The target is the chemotaxis protein CheW from Alphaproteobacteria, possibly a single domain of it: MAGAAAFLVVDVAGTGCAVPREAVREILPLPRLWRPPGVPAALAGFFNLGGGAVPVLDLAALFGLSPGADAGRPMIYRHLLLVGEEAPLALLVDRVTDLVTVAQDCVTPVAAGTALNGCVAAEIRLGERLLHGLDVARILLTEERERLDAQTRAAQDRLAEWAA

The starting binder is a nanobody, numbered sequentially rather than by an antibody scheme: QVQLVESGGGLVQAGDSLRLACAASGIPLFLISMGWFRQAPGKEREYIARITWFSGRAYYADSVKGRYTISRDNAKNTAYLQMNSLKPEDTANYYCAARELSPDSNEPGPWDYWGQGTQVTVSS

Predicted structure:
Amino acid sequence: MAGAAAFLVVDVAGTGCAVPREAVREILPLPRLWRPPGVPAALAGFFNLGGGAVPVLDLAALFGLSPGADAGRPMIYRHLLLVGEEAPLALLVDRVTDLVTVAQDCVTPVAAGTALNGCVAAEIRLGERLLHGLDVARILLTEERERLDAQTRAAQDRLAEWAA
Amino acid sequence: QVQLVESGGGLVQAGDSLRLACAASGIPLFLISMGWFRQAPGKEREYIARITWFSGRAYYADSVKGRYTISRDNAKNTAYLQMNSLKPEDTANYYCAARELSPDSNEPGPWDYWGQGTQVTVSS
Repeated sequence: MAGAAAFLVVDVAGTGCAVPREAVREILPLPRLWRPPGVPAALAGFFNLGGGAVPVLDLAALFGLSPGADAGRPMIYRHLLLVGEEAPLALLVDRVTDLVTVAQDCVTPVAAGTALNGCVAAEIRLGERLLHGLDVARILLTEERERLDAQTRAAQDRLAEWAA
Repeated sequence: QVQLVESGGGLVQAGDSLRLACAASGIPLFLISMGWFRQAPGKEREYIARITWFSGRAYYADSVKGRYTISRDNAKNTAYLQMNSLKPEDTANYYCAARELSPDSNEPGPWDYWGQGTQVTVSS
């Protein structure tokens, strides 16, 4: 019986977040992205993963967080969190800093609210730090998901055109 | 400071199995790939296999596919290379290596950290 839960600790524009380990299929280094014109600010672009176009969602932009004080910081530690089973999606964070296991009494569920675009499911206590526990399923609203899927199909068509 | 230490090499007969281990320290394993390479005398170093630590997904060179298995043990910070049906041409010094996660499964790429190697000798 697990009395503990595993989380990836990430930094999103200076905000400490935790992502459930089981929601993440893979951690990838940030590759070169292709970004079509006219896309929403939260869509950082696309990359090729095994022949499939994968959209990259910039969590700082989605949450309305400004990297202002850190705007000149090098991007050498930025990573993607690959999520989703049938329609893969990559979440861009500024840094993946740790993989931790915390006791269940360090995980306090929070009611639905407005913090981080409504994507917070819990408060995670890690020593002296408090982290926003993210709900990966809520990161996209249904309407935003449909727009992202259409842009992903367009990106896939461009990849297929160049491969042919 | 990163250390990769191989063990488990030795002298075996053709047809035997052998399991190599690579214990890693000083590196956050969840952000890396670990791989195995070998170098026979007078030959260039040859890529064998790699595993992405976070997911445990494994990749293999065609020369060893079906005979070798790479795995990892999170609790021991150790990667393993199980080598079955060994042949004299598998005789080599075997190295483990580590790098930041690679986005492409077919690209061996540069590897940042290397172990000292462990000798495997397969006699007929």

The site lies mostly on CheW's strands and mixes hydrophobic and charged side chains. The binder's three variable loops all reach it: CDR1 near the target's Val96 and Leu99, CDR2 along Arg21 to Ile27, and CDR3 near Pro29. All structures and binding effects here are computed, and none has been tested experimentally.

What happens when the binder has valine in place of Phe30, in CDR1, and tyrosine in place of Ser102, in CDR3?

Result: Predicted binding is about the same, so the starting design stays. Valine keeps phenylalanine's contacts with the target's Asp98 and Leu99 and trades Leu8 for Val96, suggesting that an aromatic ring is optional here. Tyr102, like serine, only grazes CheW's Pro29.

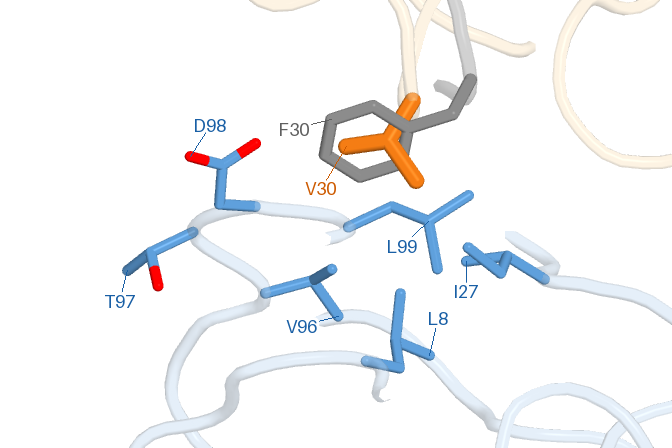
Valine in place of Phe30 near CheW's Leu8, Val96, Asp98 and Leu99, with the old side chain gray, the new one orange and the target blue. In every panel, a dashed line is a polar contact in that particular model; the description keeps to bonds found in a majority of the models.

How does the binder fare with isoleucine in place of Leu31, in CDR1?

Result: Predicted binding is far weaker, and the substitution is dropped. Leucine rests against the target's Ile27 and Val96, while the variant has no reliable modeled position on CheW. Isoleucine branches closer to the backbone, which may not suit the loop in this design.

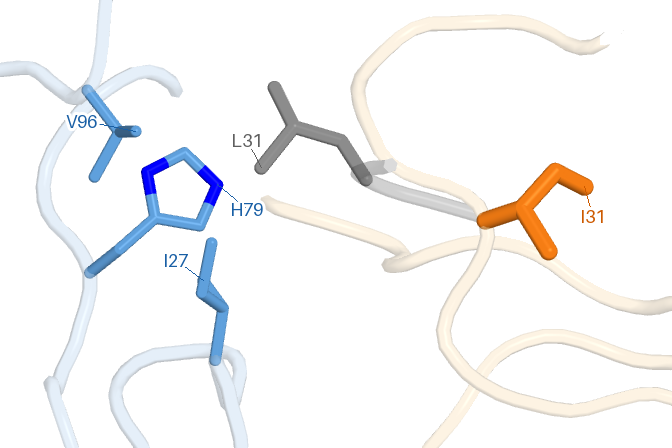
Isoleucine in place of Leu31, with the target's Ile27, His79 and Val96.

What about leucine in place of Phe30 with tyrosine in place of Ile32, both in CDR1?

Result: Predicted binding is stronger, and this becomes the best design so far. Leu30 keeps the target's Asp98 and Leu99 but loses Leu8, while neither residue at position 32 touches CheW consistently. Elsewhere, the binder's Pro103 gains the target's Pro31, its Leu31 now lies against His79, and its Leu101 loosens. The binder may have settled differently, but neither substitution can be credited alone.

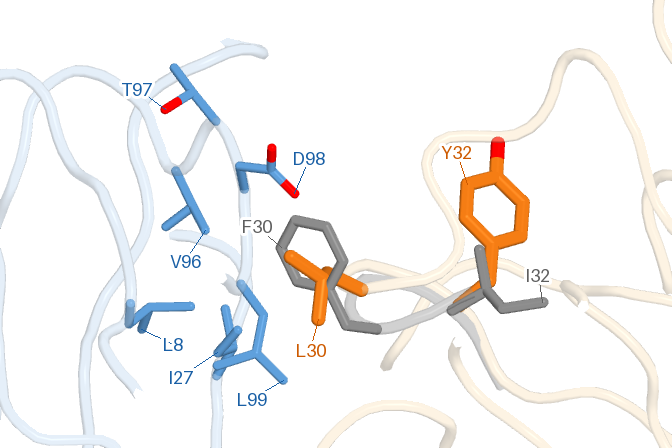
Leucine in place of Phe30 and tyrosine in place of Ile32, with CheW's Leu8, Val96, Asp98 and Leu99.

What does tryptophan in place of Leu101 do in CDR3?

Result: It makes predicted binding weaker and is not kept. Leucine skims the target's Glu26, Ile27 and Pro29, whereas tryptophan settles against Leu28 alone. The broad, rigid ring may fit this stretch poorly.

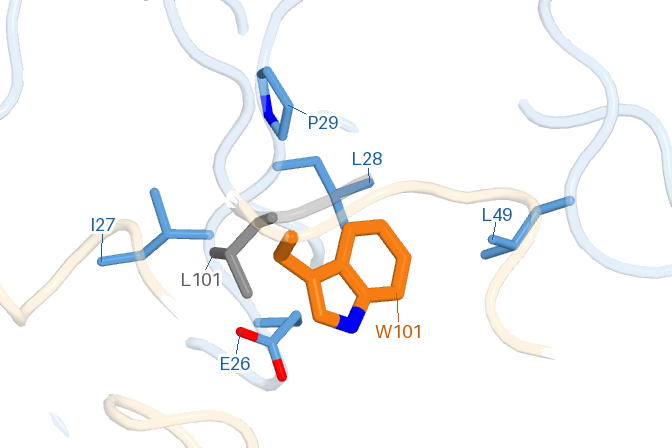
Tryptophan in place of Leu101, beside the target's Glu26 to Pro29 and Leu49.

Suppose the binder takes isoleucine in place of Leu31 and, in CDR2, phenylalanine in place of Ser55. What follows?

Result: Predicted binding is much weaker, and both are discarded. Leu31 had touched the target's His79 and Ser55 had hydrogen-bonded to Glu26, but no dependable complex emerges now. Phenylalanine's side chain cannot make that bond, although either substitution could be responsible.

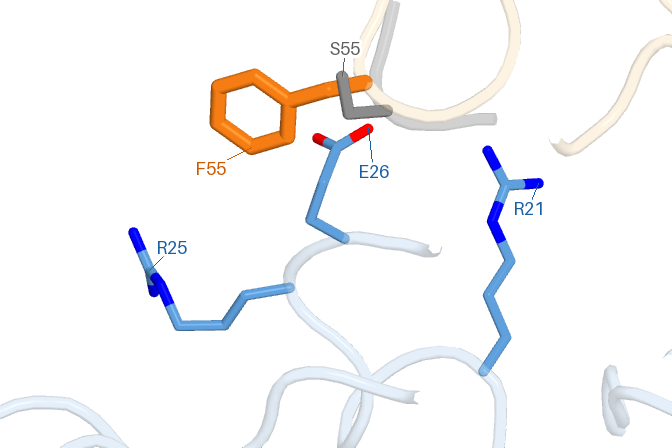
Phenylalanine in place of Ser55, with CheW's Arg21, Arg25 and Glu26.

How does isoleucine in place of Leu101 compare?

Result: With it, predicted binding is stronger, giving a new best design so far. Where leucine made only glancing contact, isoleucine fits against the target's Ile27, Leu28 and Pro29. The two residues are the same size, so shape probably matters here: early branching may bring hydrophobic surface to the strand in a way that neither leucine nor tryptophan does.

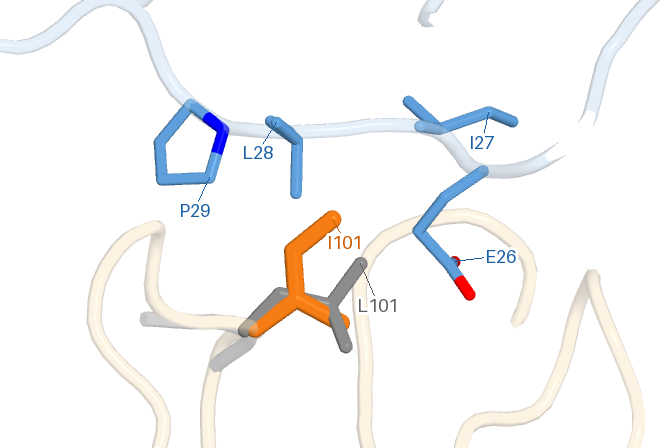
Isoleucine in place of Leu101, alongside the target's Glu26 to Pro29.

What is the effect of valine in place of Leu31?

Result: Predicted binding is essentially unchanged, so leucine stays. Valine keeps the target's His79 and adds Ile27, which the binder's Ile101 gives up. The binder's Glu100 and Pro103 also pick up CheW's Pro29 and Phe47, respectively. Contacts are redistributed without evident benefit.

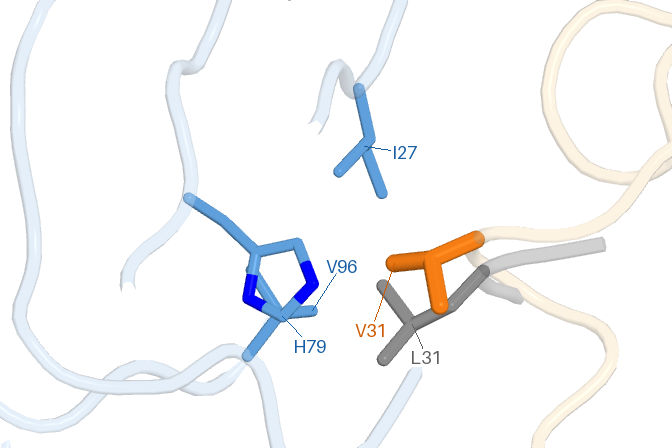
Valine in place of Leu31, near CheW's Ile27, His79 and Val96.

And isoleucine in place of Leu31, on the present design?

Result: There is little change in predicted binding, and leucine again stays. Isoleucine retains the target's His79 and adds Ile27. The other contacts shift as they did with valine, and the binder's Pro103 also loses CheW's Pro29.

This same substitution was very costly in the starting design. The intervening changes at binder positions 30, 32 and 101 appear to make it tolerable, so a verdict on one design need not transfer to another.

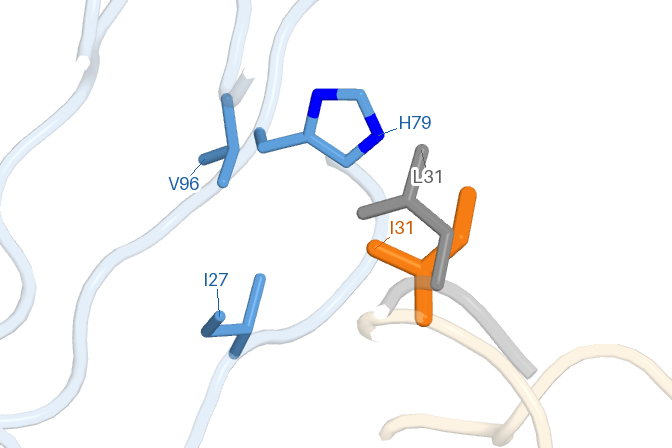
Isoleucine in place of Leu31, shown with the target's Ile27, His79 and Val96.

In CDR2, what comes of isoleucine in place of Phe54?

Result: Predicted binding becomes far weaker, and phenylalanine is retained. Phe54 nestles among the target's Leu8, Arg21, Val24, Glu26 and Ile27, with a backbone hydrogen bond to Arg21. The variant cannot be placed with confidence. Hydrophobicity alone seems insufficient, perhaps because spanning these residues takes a large, flat ring.

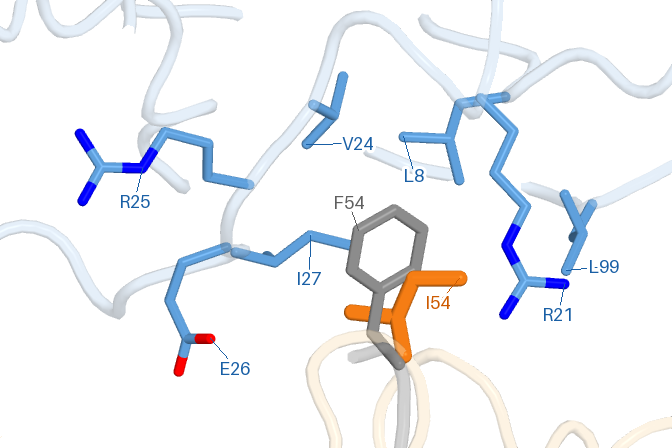
Isoleucine in place of Phe54, amid CheW's Leu8, Arg21, Val24 to Ile27 and Leu99.

Where does tyrosine in place of Ser55, with tryptophan in place of Ser102, leave the binder?

Result: The pair gives much weaker predicted binding and is set aside. Ser55 had bonded to the target's Glu26 and Ser102 had brushed Pro29, but the variant's position is uncertain. Both steps with an aromatic residue at 55 fare badly, suggesting a preference for a small hydrogen-bond donor, though each includes another substitution.

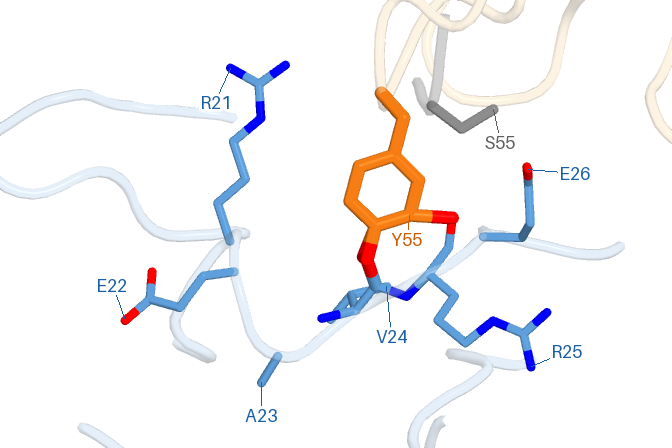
Tyrosine in place of Ser55, beside the target's Arg21 to Glu26.

What if the binder carries asparagine in place of Leu31?

Result: Predicted binding is far weaker, so leucine remains. It had leaned on the target's His79, and no convincing arrangement appears with asparagine. Since this same design tolerates valine and isoleucine, the likely problem is a polar amide in a spot suited to hydrocarbon.

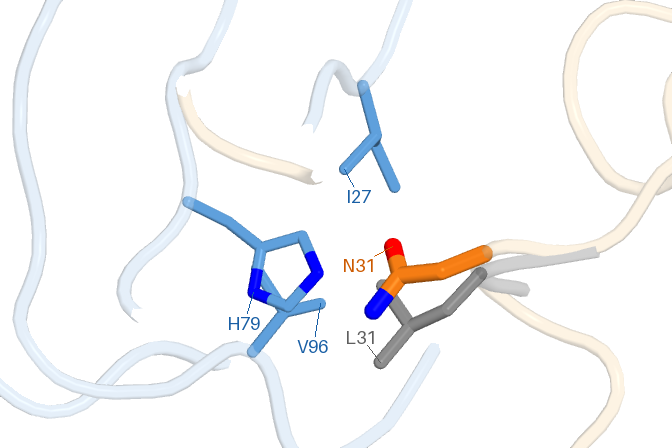
Asparagine in place of Leu31, laid onto the earlier design's pose near CheW's Ile27, His79 and Val96.

How does the design respond to lysine in place of Thr52, in CDR2?

Result: Stronger binding is predicted, and Lys52 joins the best design so far. Both threonine and lysine make only marginal contact with the target's Glu26, so the contacts do not explain the gain. Attraction between opposite charges is plausible, but no salt bridge is seen.

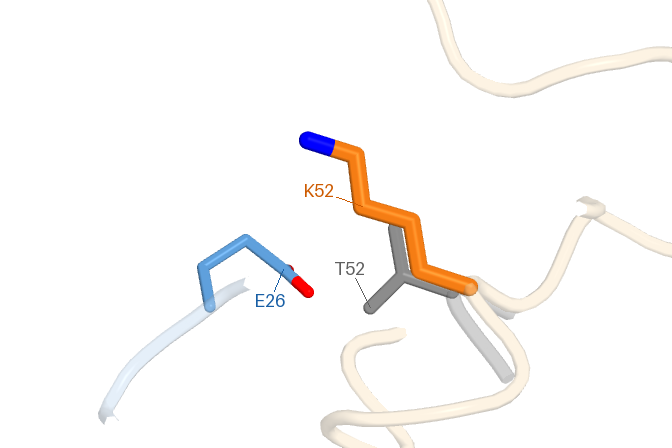
Lysine in place of Thr52, with the target's Glu26.

What changes with phenylalanine in place of Pro103, in CDR3?

Result: Predicted binding is stronger, and this step is carried forward. Proline touched the target's Pro29 and Pro31. Phenylalanine keeps those and extends to Leu28, Phe47 and Leu49. Its ring probably helps by covering a hydrophobic patch that the compact proline left largely unused.

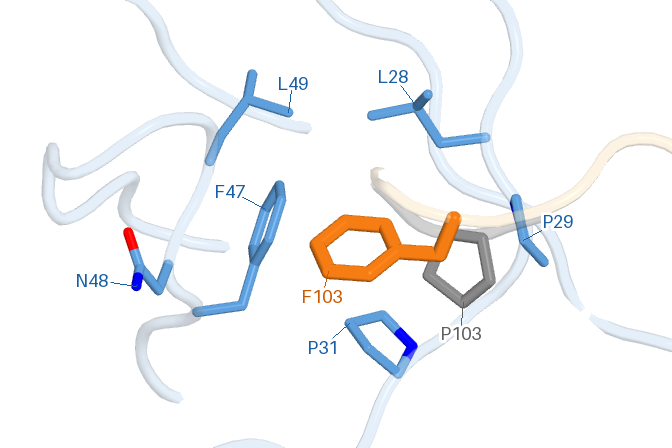
Phenylalanine in place of Pro103, among CheW's Leu28, Pro29, Pro31, Phe47 and Leu49.

What about tyrosine in place of that Phe103?

Result: Predicted binding holds about level, and phenylalanine stays. Tyrosine covers the same patch and adds a hydrogen bond to the backbone of the target's Pro29. That bond may merely repay the cost of taking the hydroxyl out of water.

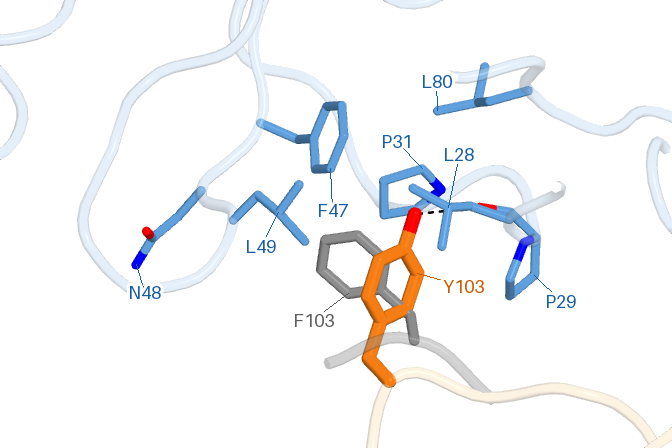
Tyrosine in place of Phe103, with the target's Leu28, Pro29, Pro31, Phe47 and Leu49.

How do glutamate in place of Leu30 and tyrosine in place of Ser102 work together?

Result: They leave predicted binding much weaker, and neither is kept. Leu30 had lain against the target's Asp98 and Leu99, with Ser102 just reaching Pro29, and the variant has no well-defined pose. Glutamate is the likelier cause, since it would put negative charge beside Asp98 and Tyr102 was tolerated in the first step, but this step does not separate them.

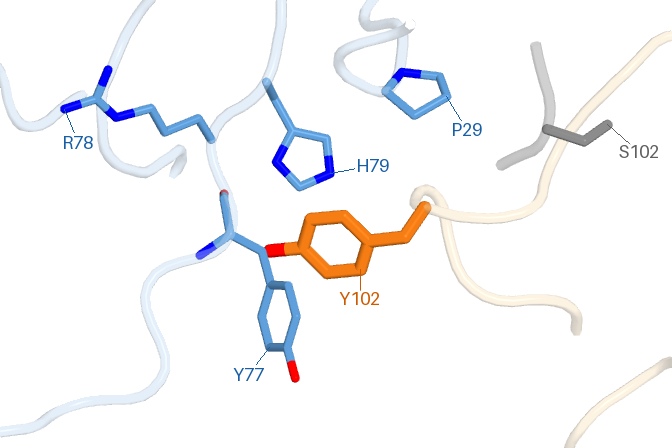
Tyrosine in place of Ser102, laid onto the earlier design's pose near CheW's Pro29, Tyr77, Arg78 and His79.

What does glutamine in place of Phe54 do?

Result: Far weaker binding is predicted, and phenylalanine stays. Its contacts with the target's Leu8, Arg21, Val24, Glu26 and Ile27 give way to an unresolved complex. Flexible, polar glutamine replaces it no better than isoleucine did, which again points to the ring's size and shape.

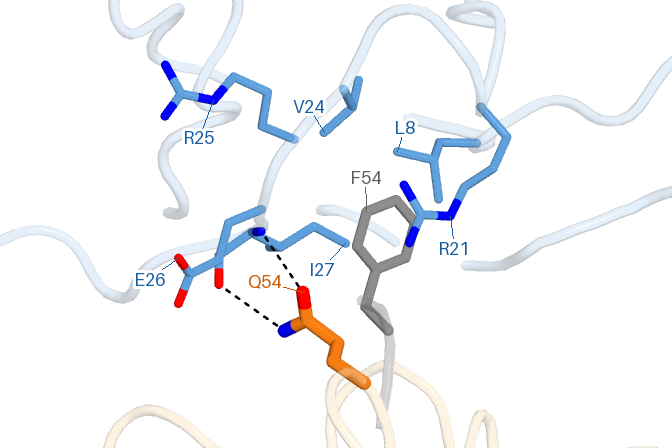
Glutamine in place of Phe54, near the target's Leu8, Arg21 and Val24 to Ile27.

The best design overall carries the substituted residues Leu30, Tyr32, Lys52, Ile101 and Phe103. Its modeled interface is confident, and its predicted binding is far stronger than the starting design's.

Its sequence is: QVQLVESGGGLVQAGDSLRLACAASGIPLLLYSMGWFRQAPGKEREYIARIKWFSGRAYYADSVKGRYTISRDNAKNTAYLQMNSLKPEDTANYYCAAREISFDSNEPGPWDYWGQGTQVTVSS

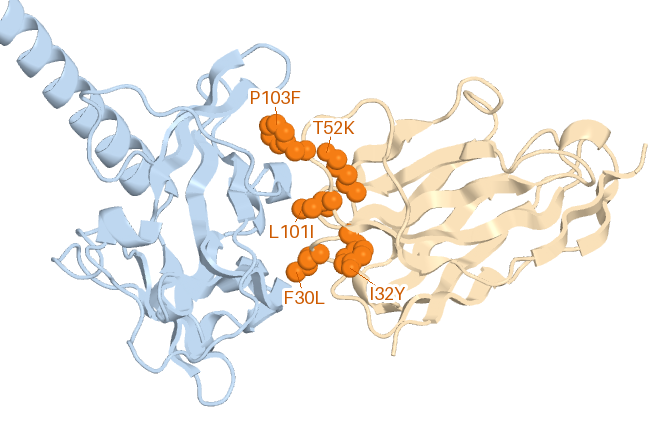
The final complex, with CheW pale blue, the binder pale orange and side chains that differ from the start as orange spheres.

For this target, the predictions favor two aromatic anchors on the binder: phenylalanine at 54, against CheW's Leu8, Val24 and Ile27, and phenylalanine or tyrosine at 103, on the patch around Pro29, Phe47 and Leu49. Between them, isoleucine at 101 suits the target's Ile27 to Pro29. In CDR1 they favor hydrophobic residues, with leucine at 30 by CheW's Leu99, adopted together with Tyr32, and leucine at 31 by His79 and Val96. Near the target's Glu26, they support lysine at 52 and, less certainly, a hydrogen-bonding serine at 55.

The predictions argue against replacing the binder's Phe54 with a smaller or polar residue, and against asparagine at 31 or tryptophan at 101. Aromatic bulk at 55 and negative charge at 30 also look unfavorable, though both appear only in paired substitutions.